The target is Carrier domain-containing protein.

Target sequence: MSEQPTRHQLSDWLREFIGVHLDVPAEEVALDLPLGSLGVDSATTLVLAADLTALLRREIRPAEIFEHPSIEKLAAHLTSPVTQEAAA

Starting binder: SKKMKELYSLIEDIYDLVEEILEEIEKKGDPKLDQLYEDVLMLREDFEDEVDDFFEENDIDNVSEDILEEKVKKLKRRKKASKKLLKKLEN

Folding the sequences together gives this model.
């Protein structure tokens, strides 16, 4: 398994996370809608930030999630070379 | 009503979980958790406001079952998320 997920892998991971939280199949989770519109509340956002921190092995803050508020925007942000290089 | 009793029980359970989370963060004493501690304090205040707003907007005698059921679902999700956060701190 690779050290860091690809954008596609992270998008799939996020869809699964949110689908479990909402009790819907992951394929029904929209990639382009704001997470708040999907029903993700602030407590769930704290859990997501913690899970992303563990997955990516760098601190992911709730504010970072709020600034990129859809799965596709968040996955693109978290896998961008600028974001990954700053952690080095 | 039965749904209202469930709603009150969920609200109480969530407050209890939030207090347990705050206590666990304090027990660890890890400065990396200071920001999480403040985030949880804000979450507690926001939740209190959300509960107050719900009861101000909805007359308990006239609230539709659909509105009540939707709120119960949202609180169940919040309780689930709060439990998950606490479990992560215990590990």
């Amino acid at each position: 398994m690779s050290e860091q997920p690809t954008r596609h892998q992270l998008s799939d991971w996020l869809r699964e996370f949110i689908g479990v939280h909402l009790d819907v199949p992951a394929e029904e989770v929209a990639l382009d809608l704001p997470l708040g519109s999907l029903g993700v509340d602030s407590a769930t956002t704290l859990v997501l930030a913690a899970d992303l921190t563990a997955l990516l092995r760098r601190e992911i803050r709730p504010a970072e999630i709020f600034e990129h508020p859809s799965i596709e925007k968040l996955a693109a942000h978290l896998t961008s070379p600028v974001t990954q290089e700053a952690a080095a | 009503s039965k749904k209202m009793k469930e709603l009150y029980s969920l609200i109480e359970d969530i407050y209890d979980l939030v207090e347990e989370i705050l206590e666990e963060i304090e027990k660890k004493g890890d400065p990396k958790l200071d920001q999480l501690y403040e985030d949880v304090l804000m979450l507690r205040e926001d939740f209190e406001d959300e509960v107050d707003d719900f009861f101000e907007e909805n007359d308990i005698d006239n609230v539709s079952e659909d509105i009540l059921e939707e709120k119960v679902k949202k609180l169940k999700r919040r309780k689930k998320a709060s439990k998950k956060l606490l479990k992560k701190l215990e590990n």

All structures and binding effects described here come from a prediction model, and none were measured in the lab.

The first trial is p.Leu43Ile/p.Arg78Met/p.Lys88Arg. The binder's Leu43, on helix 2, packs against the target's Ala43 and Leu46. On binder helix 3, Arg78 just grazes the target's Asp41, Ser42 and Ala43, while Lys88 rests on target Ala50 and forms a salt bridge with Asp51. The variant comes out far behind in the prediction, and the starting design remains the parent. The model finds no reliable binding pose, so there are no new contacts to read, and the loss cannot be assigned to any one mutation.

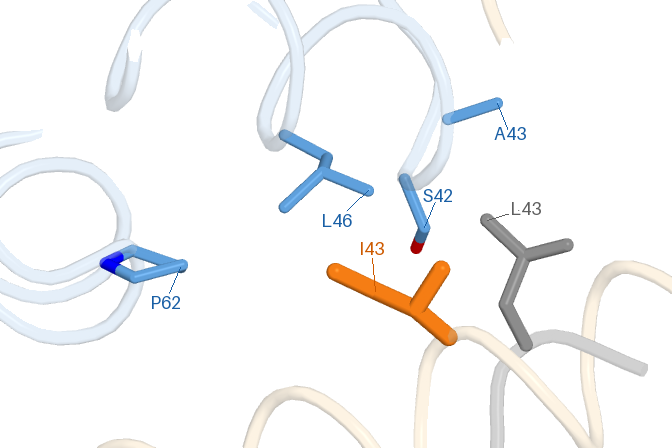
The binder's p.Leu43Ile beside target Ser42, Ala43, Leu46 and Pro62, with the old side chain in gray, the new one in orange and the target's residues in blue. These views use one predicted model apiece and draw its polar contacts as dashes; the text goes by what most predictions agree on, which may be fewer bonds.

Trial 2 is p.Gln35Met, on binder helix 2, where the glutamine lies against the target's Arg61. This mutation is predicted to improve binding, and it becomes part of the parent. Methionine packs against the same arginine. Arginine has a stretch of hydrocarbon below its charged tip, and a flexible, nonpolar side chain may settle against it more comfortably than an amide does.

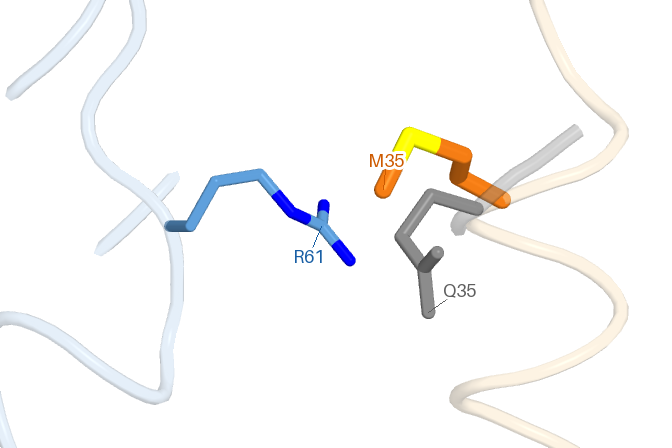
The binder's p.Gln35Met next to target Arg61.

Next comes p.Leu43Phe/p.Arg77Ala/p.Lys88His. The binder's Leu43 and Lys88 have the partners described above, and its Arg77, on helix 3, packs against the target's His21 and Leu22. The combination is expected to hurt badly and is dropped. No convincing complex emerges. A larger ring could crowd the interface, alanine cannot reach as far as arginine, and a mostly uncharged histidine is a poor partner for aspartate. Any of these could be responsible.

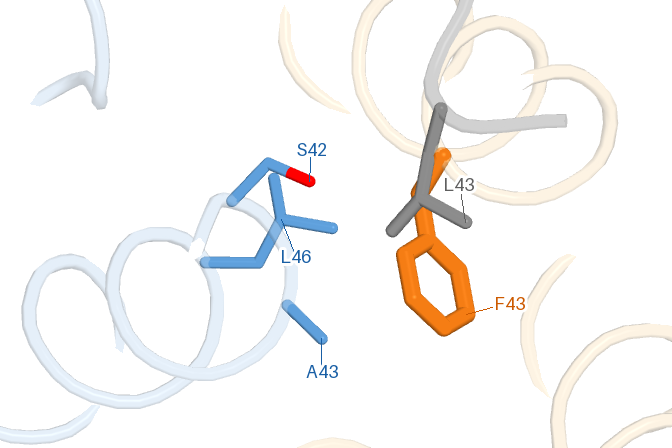
The binder's p.Leu43Phe with target Ser42, Ala43 and Leu46.

Trial 4 makes one change, p.Ala81Gln. This small residue on binder helix 3 sits against the target's Ala43 and Thr44. The mutation is predicted to be severely damaging, so alanine stays. The model can no longer place the binder with confidence. An alanine contact implies that the two helices approach closely, and the likely problem is that a longer, polar side chain has no room between them.

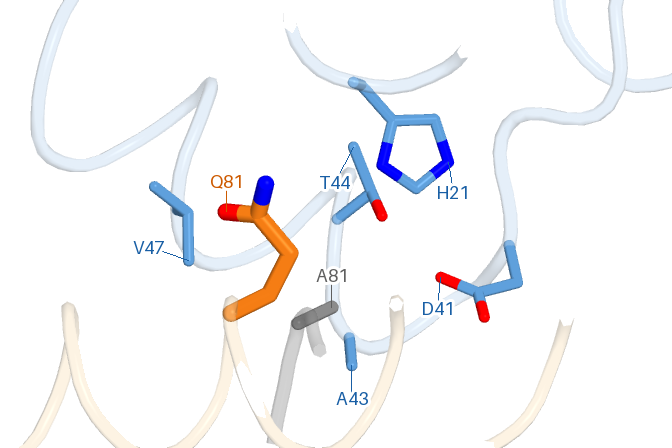
The binder's p.Ala81Gln among target His21, Asp41, Ala43, Thr44 and Val47.

In trial 5, the mutations are p.Asp39Thr/p.Leu43Phe/p.Arg78Glu. The binder's Asp39, on helix 2, forms a salt bridge with target Arg61 and touches Leu46, and its Leu43 covers target Ala43 and Leu46. In the current parent, the binder's Arg78 lies against target Asp41, with a backbone hydrogen bond to that residue and another hydrogen bond to Ser42. The prediction puts this variant far behind the parent. Its pose is uncertain, but the chemistry suggests trouble: threonine gives up the salt bridge, and glutamate brings a negative charge toward the target's Asp41. The added ring may contribute too.

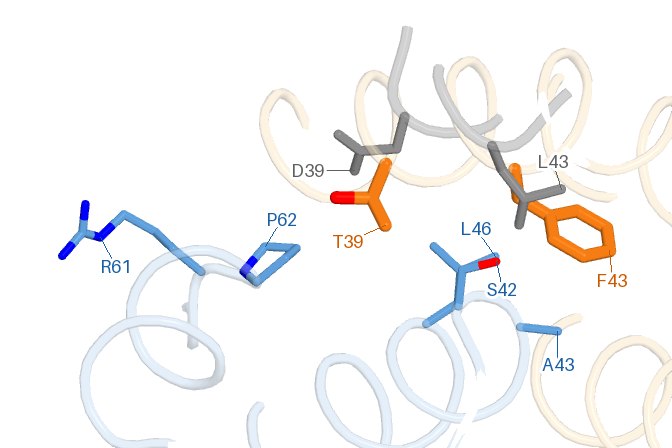
The binder's p.Asp39Thr/p.Leu43Phe near target Ser42, Ala43, Leu46, Arg61 and Pro62.

Trial 6, p.Ala81Phe/p.Ser82Thr/p.Lys88Arg, stays on binder helix 3. Ala81 fits against the target's Ala43 and Thr44, Ser82 only brushes target Ala43, and Lys88 contacts target Ala50 and Asp51. Together the mutations are predicted to impair binding heavily, and none is kept. There is no dependable pose. Since glutamine alone was enough to disrupt the model at binder position 81, the bulky phenylalanine is the leading suspect, although the other changes are not cleared.

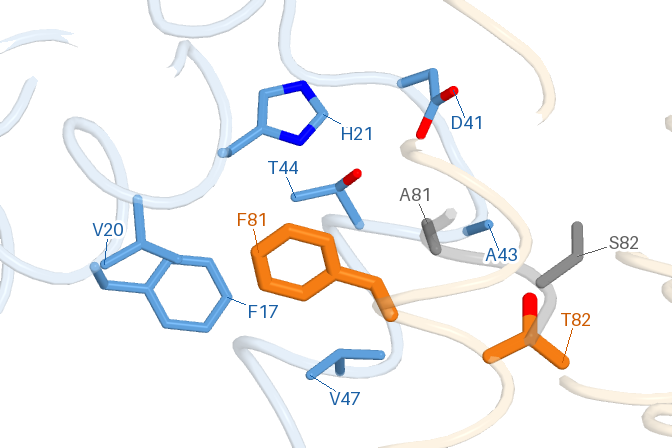
The binder's p.Ala81Phe/p.Ser82Thr with nearby target residues, including His21, Asp41, Ala43, Thr44 and Val47.

The seventh trial is p.Met35Asp/p.Arg77Tyr/p.Ala81Tyr. It replaces the binder residues that touch, respectively, the target's Arg61, its His21 and Leu22, and its Ala43 and Thr44. This variant falls far behind in the prediction, leaving the parent unchanged. Once again, a large side chain at binder position 81 goes with a complex the model cannot settle on. That fits the idea of a tight space and says little about the other two mutations individually.

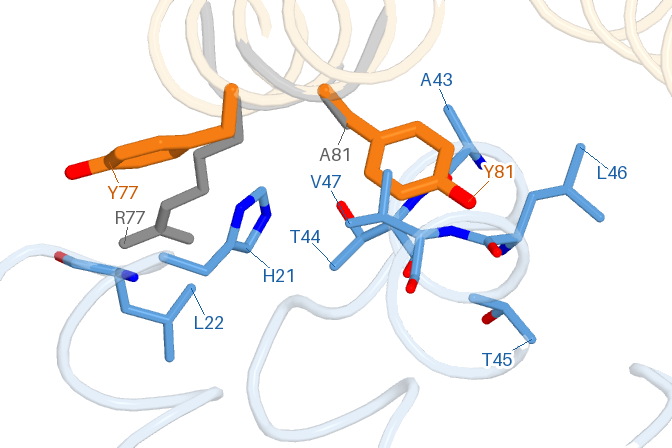
The binder's p.Arg77Tyr/p.Ala81Tyr, laid onto the parent's pose, near target His21, Leu22, Ala43, Thr44 and Val47.

Trial 8 pairs two chemically modest changes, p.Asp39Asn/p.Arg77Lys. The binder's Asp39 is the salt-bridge partner of target Arg61, and its Arg77 leans on target His21 and Leu22. The pair is expected to hurt a great deal and is set aside, with no trustworthy pose to inspect. Asparagine keeps the shape of aspartate but loses its charge, while lysine keeps the charge of arginine but loses its broad, flat tip. The interface appears to depend on at least one of those features.

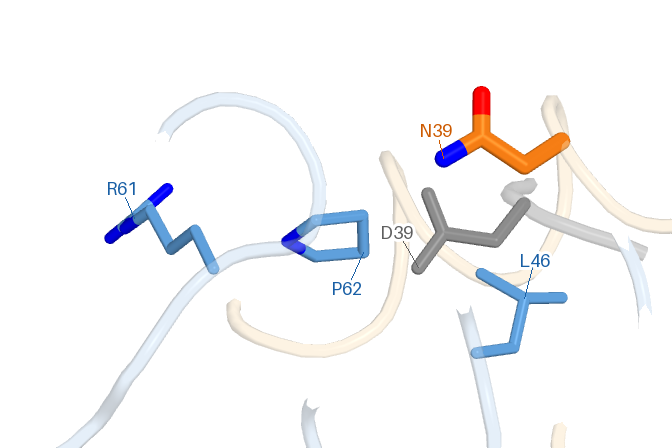
The binder's p.Asp39Asn beside target Leu46, Arg61 and Pro62.

Trial 9 is p.Leu85Met, at a position on binder helix 3 that packs against the target's Leu46 and Val47. It comes out behind in the prediction, and leucine is retained. Methionine reaches the same target residues, so the contacts alone do not explain the loss. Perhaps the branched leucine fills this hydrophobic patch better and gives up less freedom of movement on binding.

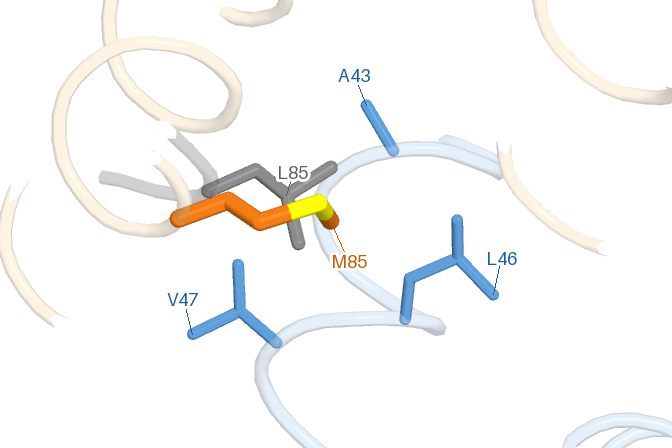
The binder's p.Leu85Met against target Ala43, Leu46 and Val47.

With p.Ser82Ile, trial 10 changes a residue on binder helix 3 that makes only glancing contact with target Ala43. The mutation is predicted to be tolerated, with about the same result as the parent, and is not carried forward. Isoleucine does pack against that alanine, and the binder's Arg78 gains a salt bridge with target Asp41. Position 82 seems to have room for a larger side chain, but extra contacts do not automatically bring a predicted gain.

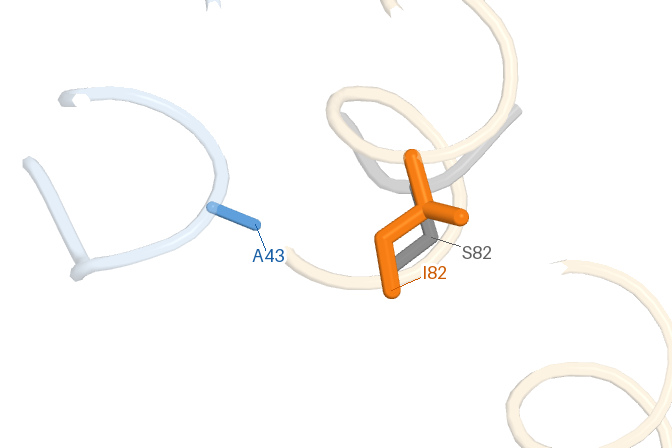
The binder's p.Ser82Ile next to target Ala43.

Trial 11 combines p.Leu43Ile/p.Arg78Leu. The binder's Leu43 rests on target Ala43 and Leu46, and its Arg78 makes hydrogen bonds with target Asp41 and Ser42. The pair is predicted to be very damaging and is discarded. The model gives no clear binding arrangement. A leucine side chain cannot make arginine's polar interactions, and isoleucine branches closer to the backbone than the leucine it replaces. As in the first trial, the two positions change together, so their effects cannot be separated.

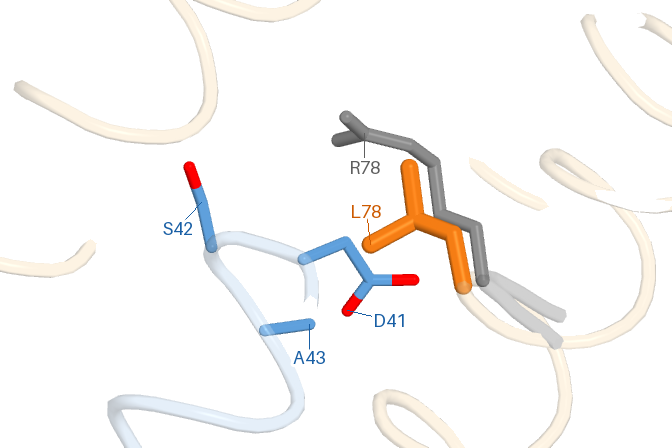
The binder's p.Arg78Leu near target Asp41, Ser42 and Ala43.

The twelfth trial is p.Asp39Phe/p.Arg78His/p.Leu85Val. In the parent, these binder residues supply the salt bridge to target Arg61, the hydrogen bonds to target Asp41 and Ser42, and packing against target Leu46 and Val47. A large loss of binding is predicted, and the parent stands. Without a credible pose, the cause is open. The variant removes a negative charge and shortens two contacting side chains, so it may weaken several parts of the interface at once.

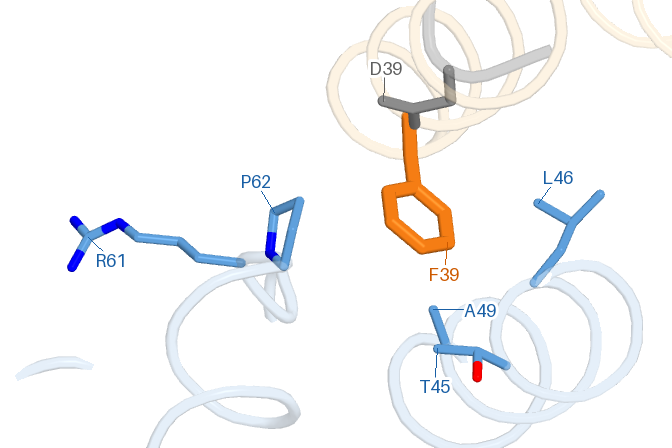
The binder's p.Asp39Phe with target Thr45, Leu46, Ala49, Arg61 and Pro62.

Trial 13 is p.Asp39Leu alone, at the binder position that both touches target Leu46 and pairs with Arg61. It is predicted to impair binding sharply, so aspartate stays. The complex is no longer modelled with confidence. Leucine is fairly close to aspartate in size and might suit a neighboring leucine, which makes the missing charge the likeliest explanation. The same loss could account for the asparagine variant in trial 8.

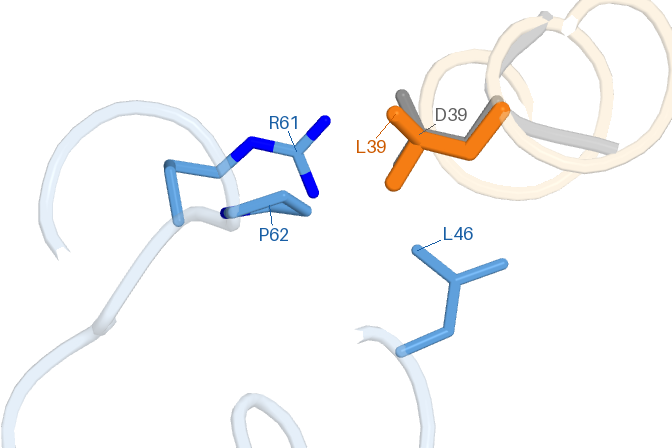
The binder's p.Asp39Leu, laid onto the parent's pose, beside target Leu46, Arg61 and Pro62.

Trial 14, p.Asp39Gln/p.Val40Leu/p.Leu43Phe, alters a cluster on binder helix 2. All three original residues meet the target's Leu46, Val40 only faintly. The binder's Asp39 also pairs with target Arg61, and its Leu43 touches target Ala43. The variant comes out far behind in the prediction and is not kept. No well-defined pose results. Losing the salt bridge may be enough to explain this, though two enlarged side chains could also crowd the target's Leu46.

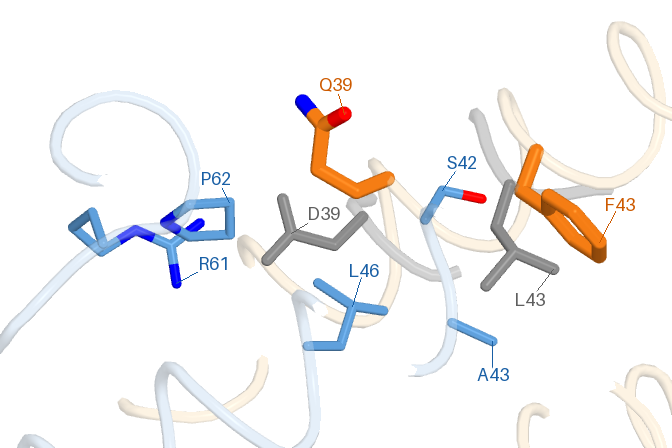
The binder's p.Asp39Gln/p.Leu43Phe, laid onto the parent's pose, near target Ser42, Ala43, Leu46, Arg61 and Pro62.

In trial 15, p.Asp39Trp puts a large aromatic side chain in place of the binder's partner for target Arg61 and Leu46. This is expected to hurt severely, and the parent is retained. Tryptophan can stack against arginine, but no reliable complex forms in the model. Six different uncharged replacements at this position, two of them tested alone, have now given the same result, which points to a need for the negative charge.

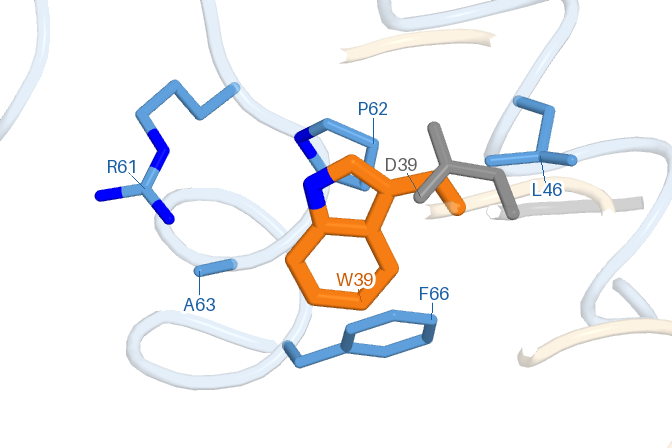
The binder's p.Asp39Trp among target Leu46, Arg61, Pro62, Ala63 and Phe66.

Trial 16 is p.Tyr15Glu/p.Glu38Asp/p.Lys88Arg. Neither Tyr15 on binder helix 1 nor Glu38 on binder helix 2 touches the target consistently, while the binder's Lys88 packs on target Ala50 and pairs with Asp51. The set is predicted to impair binding and is left behind. Arginine keeps the salt bridge but loses the contact with target Ala50, and the other two positions still make no lasting contact. The lost packing could be the cause, but so could an effect on the binder's own helices, since aspartate favors a helix less than glutamate does.

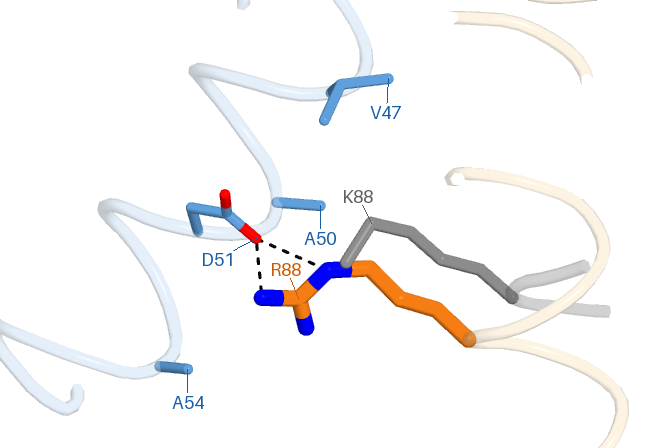
The binder's p.Lys88Arg near target Val47, Ala50, Asp51 and Ala54.

Trial 17, p.Met35Trp, returns to the binder residue that packs against target Arg61. The prediction places it far behind the parent, and methionine stays. The binder's position on the target becomes uncertain. Glutamine and methionine are both slender and flexible, so the rigid double ring may simply be too large to fit beside this target loop.

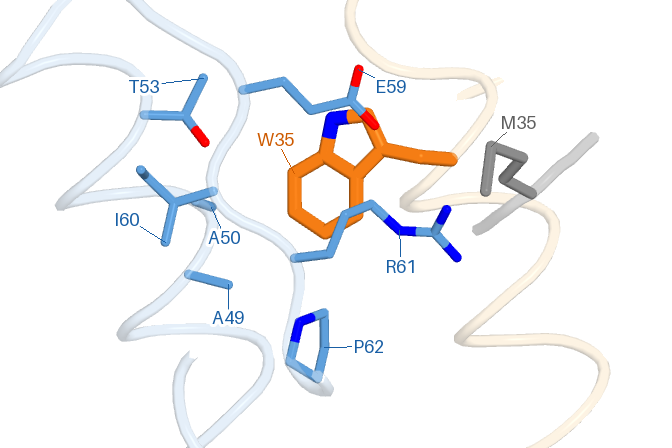
The binder's p.Met35Trp with surrounding target residues, including Glu59, Ile60, Arg61 and Pro62.

Trial 18 is p.Met42Trp/p.Ile60Glu. The binder's Met42 is on helix 2 and its Ile60 is in a loop, and neither has a persistent contact with the target. The pair is predicted to improve binding greatly, and both mutations enter the parent. Trp42 now packs against the target's Ser42 and Phe66, and the binder's Asp46 gains a hydrogen bond to target Ser42. Glu60 remains out of contact. The tryptophan is the likelier source of the gain, because its broad ring reaches target surface that methionine left unused, although neither mutation is tested alone.

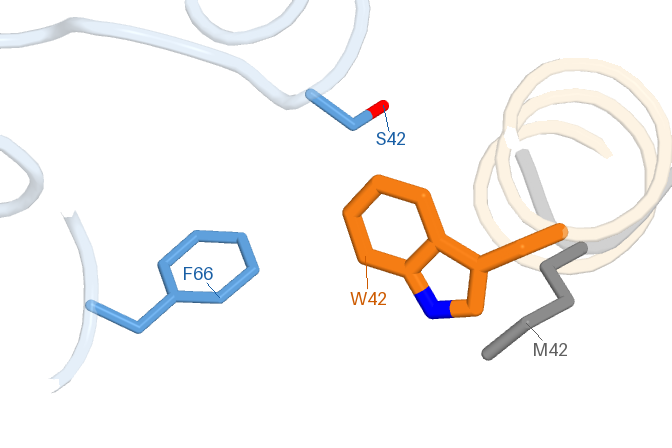
The binder's p.Met42Trp beside target Ser42 and Phe66.

Trial 19 is p.Met35Asp/p.Leu43Ala/p.Ser82Tyr. The binder's Met35 lies against target Arg61, its Leu43 covers target Ala43 and Leu46, and its Ser82 skims target Ala43. The combination is predicted to be advantageous and becomes the parent. Asp35 forms a salt bridge with target Arg61 and packs against both it and Glu59, despite the like charge of that glutamate. The binder's new Ala43 keeps only the contact with target Leu46, while Tyr82 packs on target Ala43. Elsewhere, the binder's Trp42 reaches target Pro62, and its Arg78 gains a salt bridge with target Asp41.

Some packing is lost, between binder Asp39 and target Leu46, binder Ala81 and target Thr44, and binder Leu85 and target Val47. Shrinking one side chain while enlarging another may let the helices settle a little differently, but no single mutation can take the credit. Asp35 also appeared in trial 7, which suggests that the tyrosines were the problem there, though the parent was different.

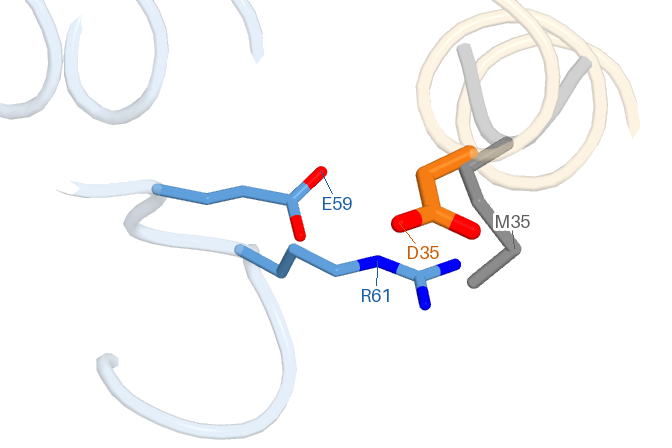
The binder's p.Met35Asp with target Glu59 and Arg61.

This last variant is the best design overall. It carries p.Gln35Asp/p.Met42Trp/p.Leu43Ala/p.Ile60Glu/p.Ser82Tyr relative to the start, comes out far ahead of it in the prediction, and has a confidently modelled interface.

Final binder: SKKMKELYSLIEDIYDLVEEILEEIEKKGDPKLDDLYEDVLWAREDFEDEVDDFFEENDEDNVSEDILEEKVKKLKRRKKAYKKLLKKLEN

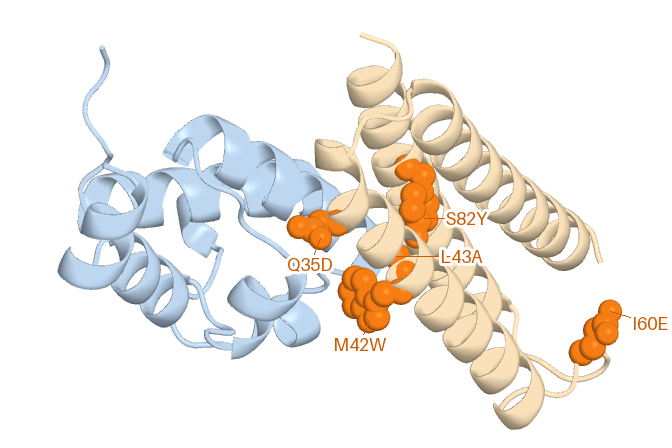
The whole final complex, with the target in pale blue, the binder in pale orange and the side chains that differ from the start as orange spheres.

For this target, the predictions favor a binder whose helices 2 and 3 cover the hydrophobic patch at target Ala43, Leu46 and Val47, with matching charges around it. On binder helix 2, the clearest preference is for Asp39 opposite target Arg61. Position 35 does well with methionine or, in the final combination, with an aspartate that pairs with the same arginine. Tryptophan at binder position 42, part of the largest predicted gain, covers target Ser42, Leu46, Pro62 and Phe66, and the binder's Asp46 adds a hydrogen bond to that serine.

On binder helix 3, the predictions favor a small residue at 81 and leucine at 85. Position 82 accepts more bulk, and tyrosine there works alongside alanine at binder position 43. The binder's long, basic residues are worth keeping: Arg77 against target His21 and Leu22, Arg78 at target Asp41 and Ser42, Lys84 over target Val47, and Lys88 paired with target Asp51. The evidence for these is weaker, since none was changed alone. The main things to avoid in the binder are an uncharged residue at 39, a larger side chain at 81 and tryptophan at 35. Isoleucine or phenylalanine at 43 also calls for caution, as each appeared only in combinations predicted to bind far worse.